The target is peptide deformylase from Carboxylicivirga, an enzyme that removes the formyl group from newly made proteins.

Target sequence: MIFPIAVYGHQVLRKKATKISANYPHLNEFLKDLWATLYRTDGIGLAAPQVGKSIRLFLIDLDVFKDEYPELKGFKKVFINAKLELLESPNKSFSEGCLSLPGIHQTIKRPDKIRIHYKDENFIEHTEEYEGFVARVIQHEYDHLEGHLFIDKLPRLKRIFVKLYVGLVKKRFSNAAYKTVSS

Starting minibinder, 68 residues: PEAFRILDLIMRSGFFRDEAIDIYRRLQRLYSNGDDEEEFREVRKALFRLIREFAKSLGTPLFDLIYI

This is the structural model for those sequences.
């Protein structure tokens, strides 16, 4: 099944997602469908809240960058019940876009280094540290588990303007190449 | 299904037009036939390669053109 992407204004994007257990019903089928959904988009990460499921699960596939960054070869990971620690590091600015806000990109400051505690698809625990681009993508996806969107991290005045602008143009989000749902 | 915004932008730019059209046509076939997960992954690889080359030609950060 290919899920429609919940877009800005959908209440699910603002809920704090709930942890799940290894016995969560139909988890393997959901993961298969979530991967299939990601692969039909121009995105590299997808969180369960973005498909209407308020659970603490997201996917990241960075293998597409392996030619420039050989260390990313095979980087295809499931993050369940993740807990993020921001490590002491300089803030870095990167341009971010989100499948839930089609056509919207903004420069976002975030810490450069993180530690993440999570379970993989087999519910095996991992603790890993990341920096740079990988840390950026993980922080973005993790925000979806907290009911946060990347535009929330803009400086106050810019944040107010951008949120108003996005609210005015959200009717056009149904024009995305992938399926969307607004409520 | 509509074309990805980035493919439309590339095709209108005149740069890499043949490559963008090829990816667009492959996506149209996949959406019509629906079930070739391996071809979706291969088309996805080609798409992100094209976006990177287009970003380089414009002097634009790659991250302005993708979703994370």
């Amino acid at each position: 099944m290919i899920f429609p992407i919940a877009v800005y204004g959908h209440q699910v994007l603002r809920k704090k997602a709930t942890k799940i257990s290894a016995n969560y019903p139909h988890l393997n089928e959901f993961l298969k469908d979530l991967w299939a959904t990601l692969y039909r988009t121009d995105g590299i990460g997808l969180a369960a809240p973005q498909v209407g499921k308020s659970i603490r699960l997201f996917l990241i596939d960075l293998d597409v960058f392996k030619d420039e960054y050989p260390e990313l070869k095979g980087f295809k990971k499931v993050f369940i019940n993740a807990k993020l620690e921001l490590l002491e590091s300089p803030n870095k600015s990167f341009s971010e876009g989100c499948l839930s806000l089609p056509g919207i990109h903004q420069t976002i400051k975030r810490p450069d280094k993180i530690r993440i505690h999570y379970k993989d698809e087999n519910f095996i625990e991992h603790t890993e540290e990341y920096e740079g681009f990988v840390a950026r993508v993980i922080q973005h996806e993790y925000d979806h588990l907290e009911g946060h969107l990347f535009i929330d991290k803009l400086p106050r005045l810019k944040r107010i303007f951008v949120k108003l602008y996005v609210g005015l143009v959200k009717k056009r989000f149904s024009n995305a190449a992938y399926k969307t749902v607004s409520s | 299904p509509e074309a990805f915004r980035i493919l439309d932008l590339i095709m209108r730019s005149g740069f890499f037009r043949d490559e963008a059209i090829d990816i667009y046509r492959r996506l149209q076939r996949l959406y019509s036939n629906g079930d070739d997960e391996e071809e979706f992954r291969e088309v996805r690889k080609a798409l992100f390669r094209l976006i990177r080359e287009f970003a380089k030609s414009l002097g634009t950060p790659l991250f302005d053109l993708i979703y994370i």

The target's site combines loops around Asp42, Val64 and Gly97 with short strands and helical residues such as Tyr39, Arg40 and His140. Nothing here is measured: structures are computed, and each change's effect is inferred from how a prediction model scores the interface. Each design is compared with the parent sequence, the best so far.

What does Ile68→Leu do at the binder's C-terminus?

Prediction: It underperforms badly in silico and is dropped. Ile68 rests against the target's Ile44, Glu96, Arg136, Val137 and His140, with a backbone hydrogen bond to Gly97. The changed binder cannot be placed reliably, so contacts offer no explanation.

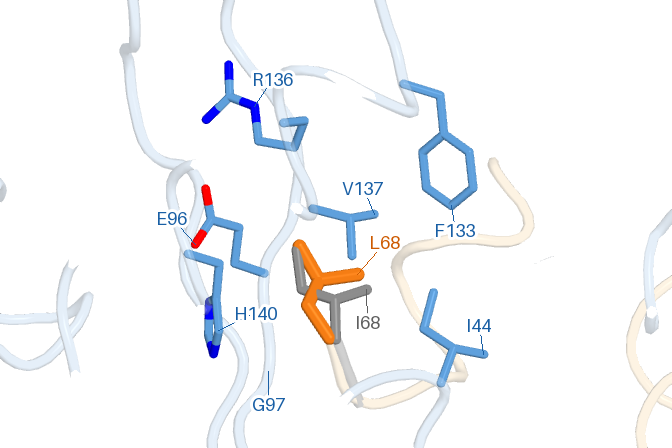
Ile68→Leu, old side chain gray and new orange, with target residues including Ile44, Gly97 and His140 in blue. In every panel, a dashed line is a polar contact in that particular model; some don't hold up in repeat predictions, and the text doesn't count them.

How does Phe63→Ala fare in the binder's C-terminal loop?

Prediction: Computed binding goes up, and the change is kept. Phe63 lies against the target's Phe94 and Phe133; alanine retains Phe94 and trades Phe133 for Ser95. A small side chain may let the loop settle closer to that target strand.

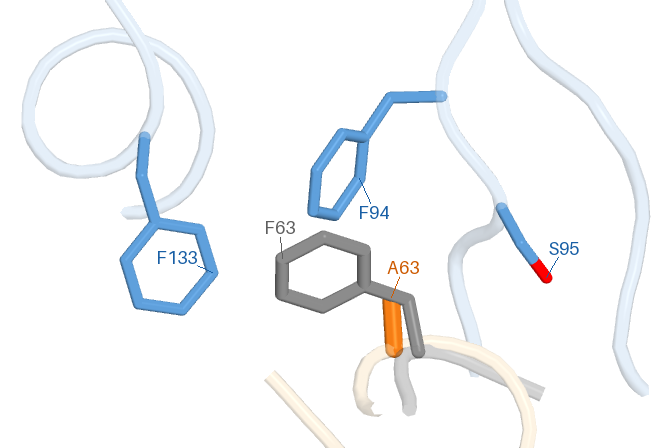
Phe63→Ala beside target Phe94, Ser95 and Phe133.

What happens when Phe4→Leu, Ile6→Val and Ile68→Leu come together?

Prediction: The design is superior by the score and becomes the parent sequence. Near the N-terminus, Leu4 keeps the target's Thr41, Asp42 and Ala177 but leaves Arg40. In the first helix, Val6 packs against and forms a backbone hydrogen bond with target Asp42, which isoleucine only grazes. Leu68 exchanges target Val137 for Arg136 and adds a backbone bond to Gly45. The added backbone bonds may help, though no change can be credited alone. Leu68, costly earlier, is tolerated in this background.

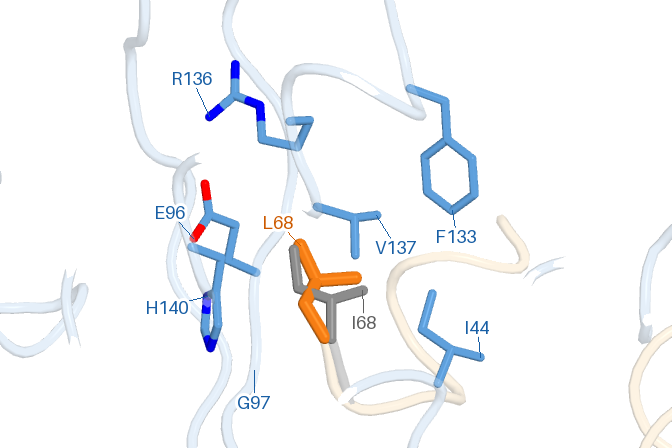
Ile68→Leu among target Ile44, Glu96, Arg136 and His140.

What follows from Arg5→Glu in the binder's first helix?

Prediction: The change is computed to be unfavorable, so Arg5 stays. Arginine brushes the target's Asp42, Gly103 and His105, and glutamate only Gly103; binder Ile66 also loses target Ile44. Repulsion from target Asp42 is a plausible cause.

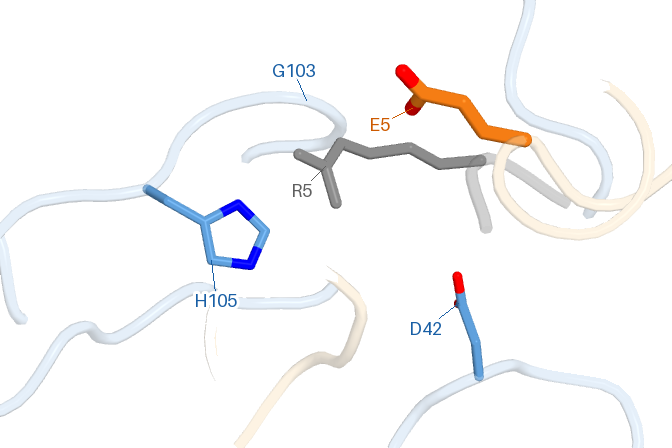
Arg5→Glu near target Asp42, Gly103 and His105.

How do Glu37→Asn, Phe48→Met and Ile66→Tyr perform together?

Prediction: Computed binding goes down sharply, and none is kept. In the parent sequence's third helix, Glu37 hardly reaches the target, while Phe48 sits against target Asp42, Ile44, Val64 and Phe65. Binder Ile66 shares Ile44 and Phe65. Disturbing this largely hydrophobic cluster may be responsible, but the design yields no dependable complex to examine.

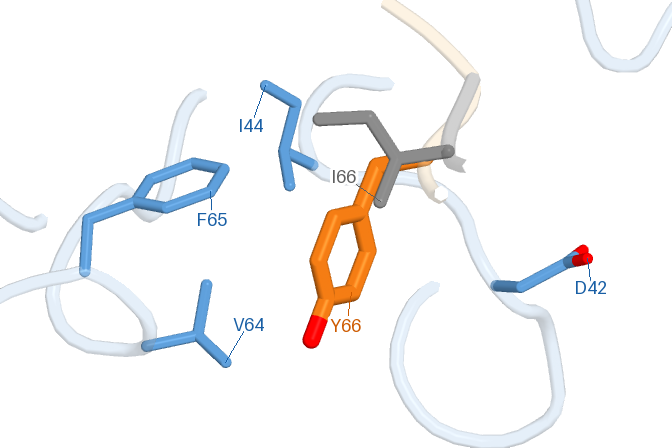
Ile66→Tyr with target Asp42, Ile44, Val64 and Phe65.

What about Glu2→Leu, Asp64→Tyr and Leu68→Tyr in the binder's terminal loops?

Prediction: This design is far inferior by the score and is set aside. Position 2 still meets target Asn175. Tyr64 replaces aspartate's hydrogen bond to target Ser95 with packing. Tyr68 reaches the target's Phe133, Val137 and Ser95 backbone but gives up Ile44 and the Gly45 bond. Its ring may be too bulky, though its effect is not isolated.

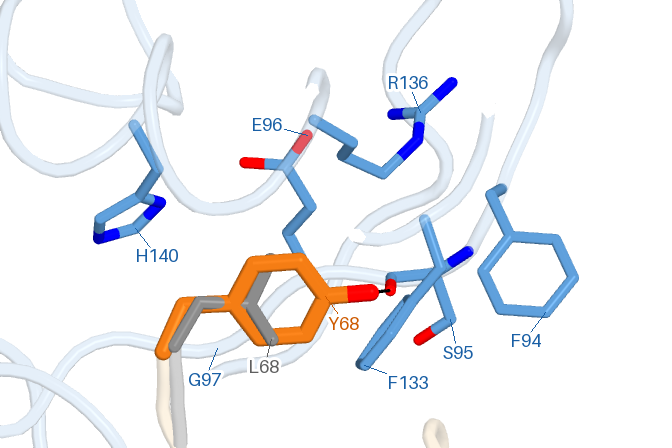
Leu68→Tyr amid target Ser95, Gly97, Phe133 and His140.

Where do Gly34→Ala, Glu37→Asp and Phe48→Arg lead?

Prediction: The design is predicted to bind far worse, and the parent sequence stands. Loop residue Gly34 has a backbone bond to target Arg40, and binder Glu37 makes little contact. No trustworthy arrangement emerges after the changes. One suspect is the charge replacing Phe48 beside the target's nonpolar Ile44, Val64 and Phe65.

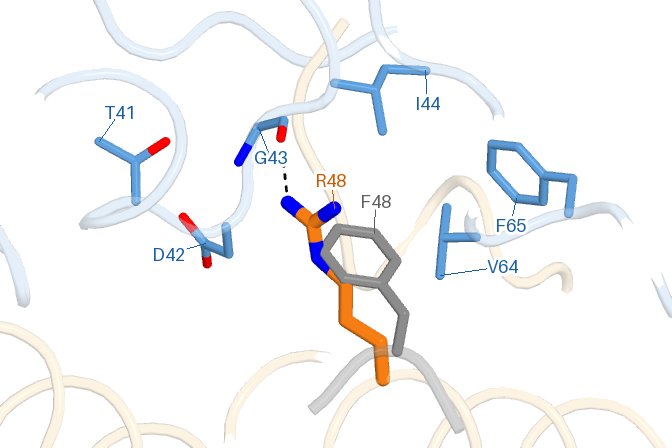
Phe48→Arg facing target Asp42, Ile44, Val64 and Phe65.

What comes of Glu2→Ala, Arg44→Leu and Ala63→Ser?

Prediction: Together they are computed to be highly unfavorable and are discarded. Arg44, in the binder's third helix, touches target Tyr39 and Val64, bonds to the Gly43 backbone and forms a salt bridge with Asp61. Binder Glu2 meets target Asn175, and binder Ala63 adjoins target Phe94 and Ser95. Leucine cannot make arginine's polar side-chain contacts, but the new placement is too uncertain to assign blame.

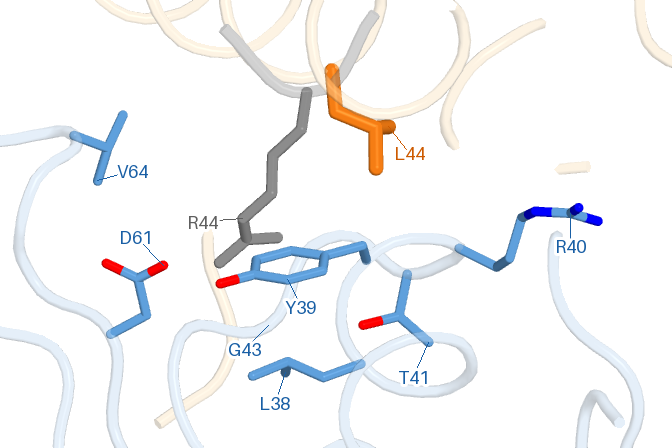
Arg44→Leu near target Tyr39, Gly43, Asp61 and Val64.

And Arg44→Trp on its own?

Prediction: It greatly outperforms the parent sequence in silico and is carried forward. Tryptophan keeps the target's Tyr39, Val64 and Gly43 contacts, packs against Asp61 in place of the salt bridge, and reaches Ile44. Binder Arg41 gains a hydrogen bond to target Tyr39, and binder Glu37 a salt bridge to target Arg40, although binder Ile66 loses packing. The broad ring probably fills this surface better than a flexible chain.

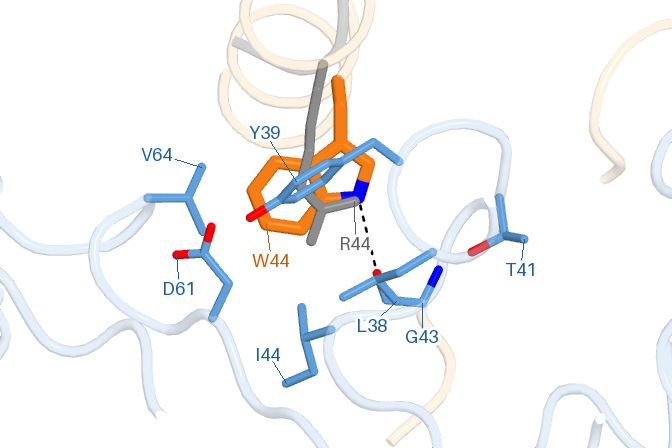
Arg44→Trp near target Tyr39, Ile44, Asp61 and Val64.

What is the effect of Tyr31→Val in the binder's second helix?

Prediction: Computed binding goes down, so tyrosine remains. It lies against target Arg40, whereas valine makes no lasting contact and is probably too short to span the gap.

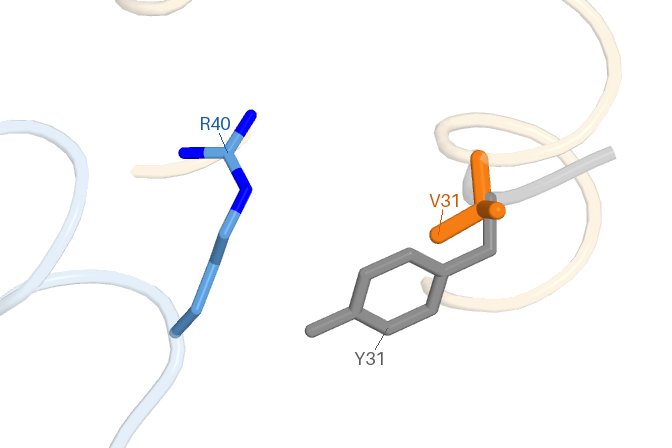
Tyr31→Val with target Arg40.

How does the binder respond to Ala3→Gly in its N-terminal loop?

Prediction: It is predicted to bind much worse, and Ala3 is retained. Both residues merely skim target Ala177, so direct contacts do not explain the drop. Glycine may loosen this end: binder Val6 loses its packing against target Asp42. Farther away, binder Glu37 switches from target Arg40 to Lys76 and Trp35.

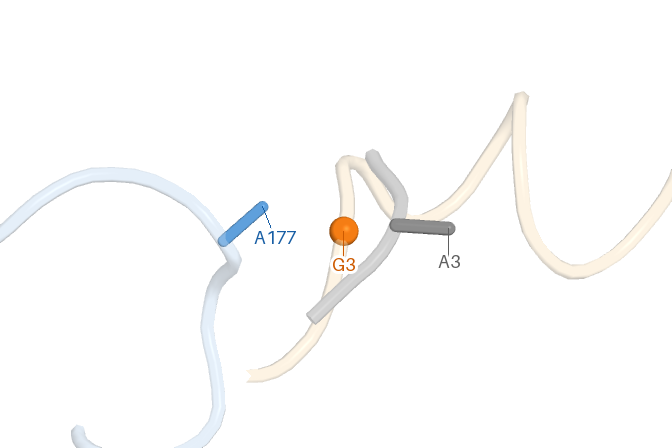
Ala3→Gly beside target Ala177.

What do Tyr31→Leu, Leu47→Gln and Ala63→Gln do jointly?

Prediction: They underperform heavily in silico and are not adopted. Leu31 still meets target Arg40, but binder Glu37 and Phe40 lose it. Gln47, in the third helix, swaps packing against target Asp42 for a bond to the Thr41 backbone. Gln63 keeps target Phe94 and Ser95 but loses the backbone bond to His105. Any of these shifts could contribute.

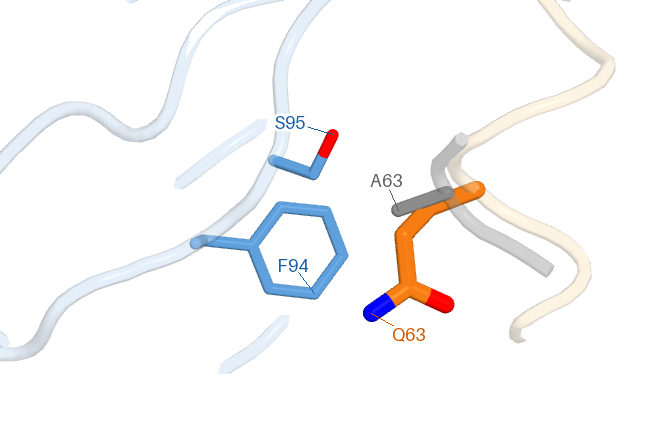
Ala63→Gln alongside target Phe94 and Ser95.

How does a design with Pro1→Gln, Phe40→Ile and Trp44→Lys compare?

Prediction: It is markedly inferior by the score, leaving the parent sequence in place. Position 1 stays at the fringe, and position 40 moves from target Arg40 to Tyr39. Lys44 bonds to the target backbone at Leu38, Thr41 and Gly43 but abandons Ile44, Asp61 and Val64. These bonds may not repay the lost ring packing, though the other changes could share the cost.

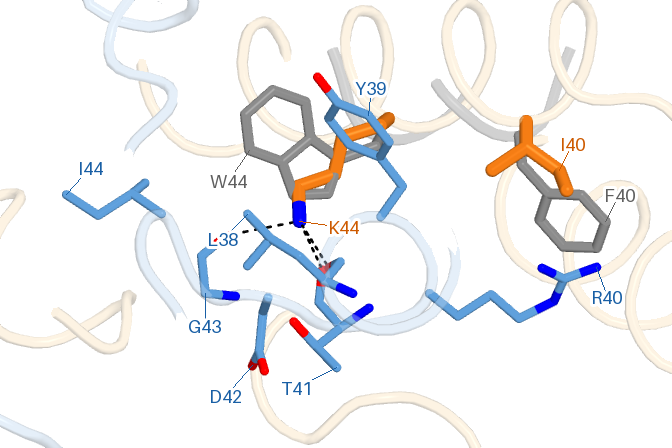
Trp44→Lys and Phe40→Ile with target Leu38 through Ile44.

What does Lys45→Asn do in the binder's third helix?

Prediction: Computed binding is about level, and Lys45 stays. Either residue rests against target Val64, suggesting that this contact does not need a charge.

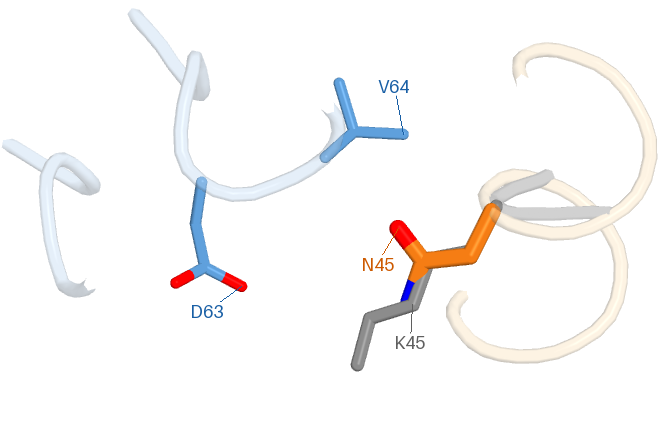
Lys45→Asn next to target Asp63 and Val64.

What results from Lys45→Met, Ala63→Leu and Ile66→Arg?

Prediction: The combination is computed to be strongly unfavorable and is dropped. In the parent sequence, Lys45 touches target Val64, while Ala63 and Ile66 make backbone bonds to target His105. Bulk at 63 or charge at 66 might dislodge the loop, but without a credible modelled complex that is conjecture.

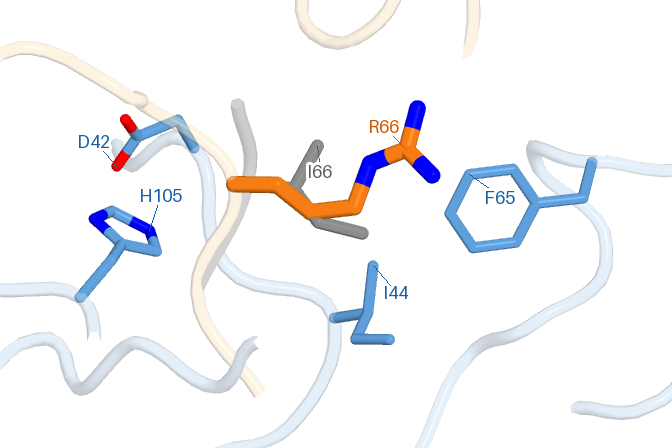
Ile66→Arg with target Asp42, Ile44, Phe65 and His105.

How does Leu65→Phe fare in the same binder loop?

Prediction: It performs much like the parent sequence in silico and is not taken up. Both residues scarcely reach target His105, which may explain the indifference.

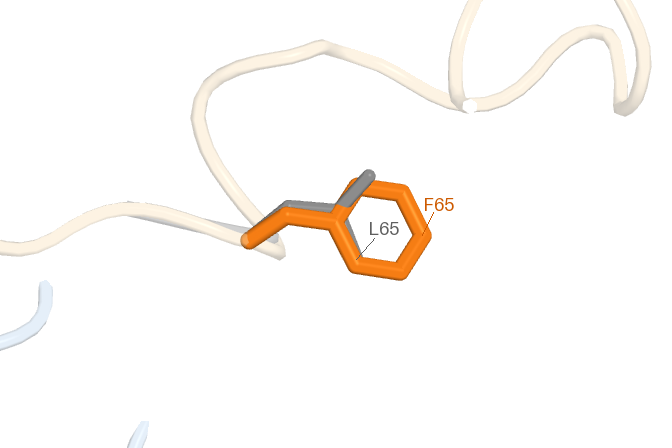
Leu65→Phe, with no target residue close enough to draw.

Which design is best overall?

It carries Phe4→Leu, Ile6→Val, Arg44→Trp, Phe63→Ala and Ile68→Leu. Its interface is modelled with confidence, and it is predicted to bind far better than the start.

Final sequence: PEALRVLDLIMRSGFFRDEAIDIYRRLQRLYSNGDDEEEFREVWKALFRLIREFAKSLGTPLADLIYL

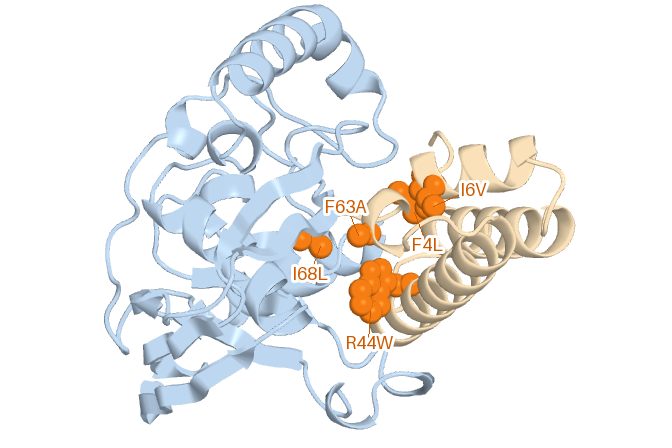
The final complex, target pale blue and binder pale orange, with side chains that differ from the start as orange spheres.

What does this target want from a binder?

The predictions favor aromatic rings on the binder's third helix: Trp44 against target Tyr39, Ile44 and Val64, and Phe48 extending the cover to target Phe65, although Phe48 is varied only alongside other changes. They also favor a C-terminal loop held by backbone hydrogen bonds to the target's Ile44, Gly45, Gly97 and His105. That loop has a small Ala63, an unvaried Tyr67 and an aliphatic residue at 68, where leucine's value depends on the surrounding sequence. At the edges, binder Tyr31, Glu37 and Phe40 surround target Arg40, and binder Leu4, Val6 and Leu47 meet target Asp42.

Single changes argue against glycine at binder position 3, glutamate at 5 and valine at 31. Combined changes suggest, less firmly, avoiding leucine or lysine at 44, methionine or arginine at 48, tyrosine or arginine at 66, and tyrosine at 68. Binder Asn45 and Phe65 are tolerated without predicted gain.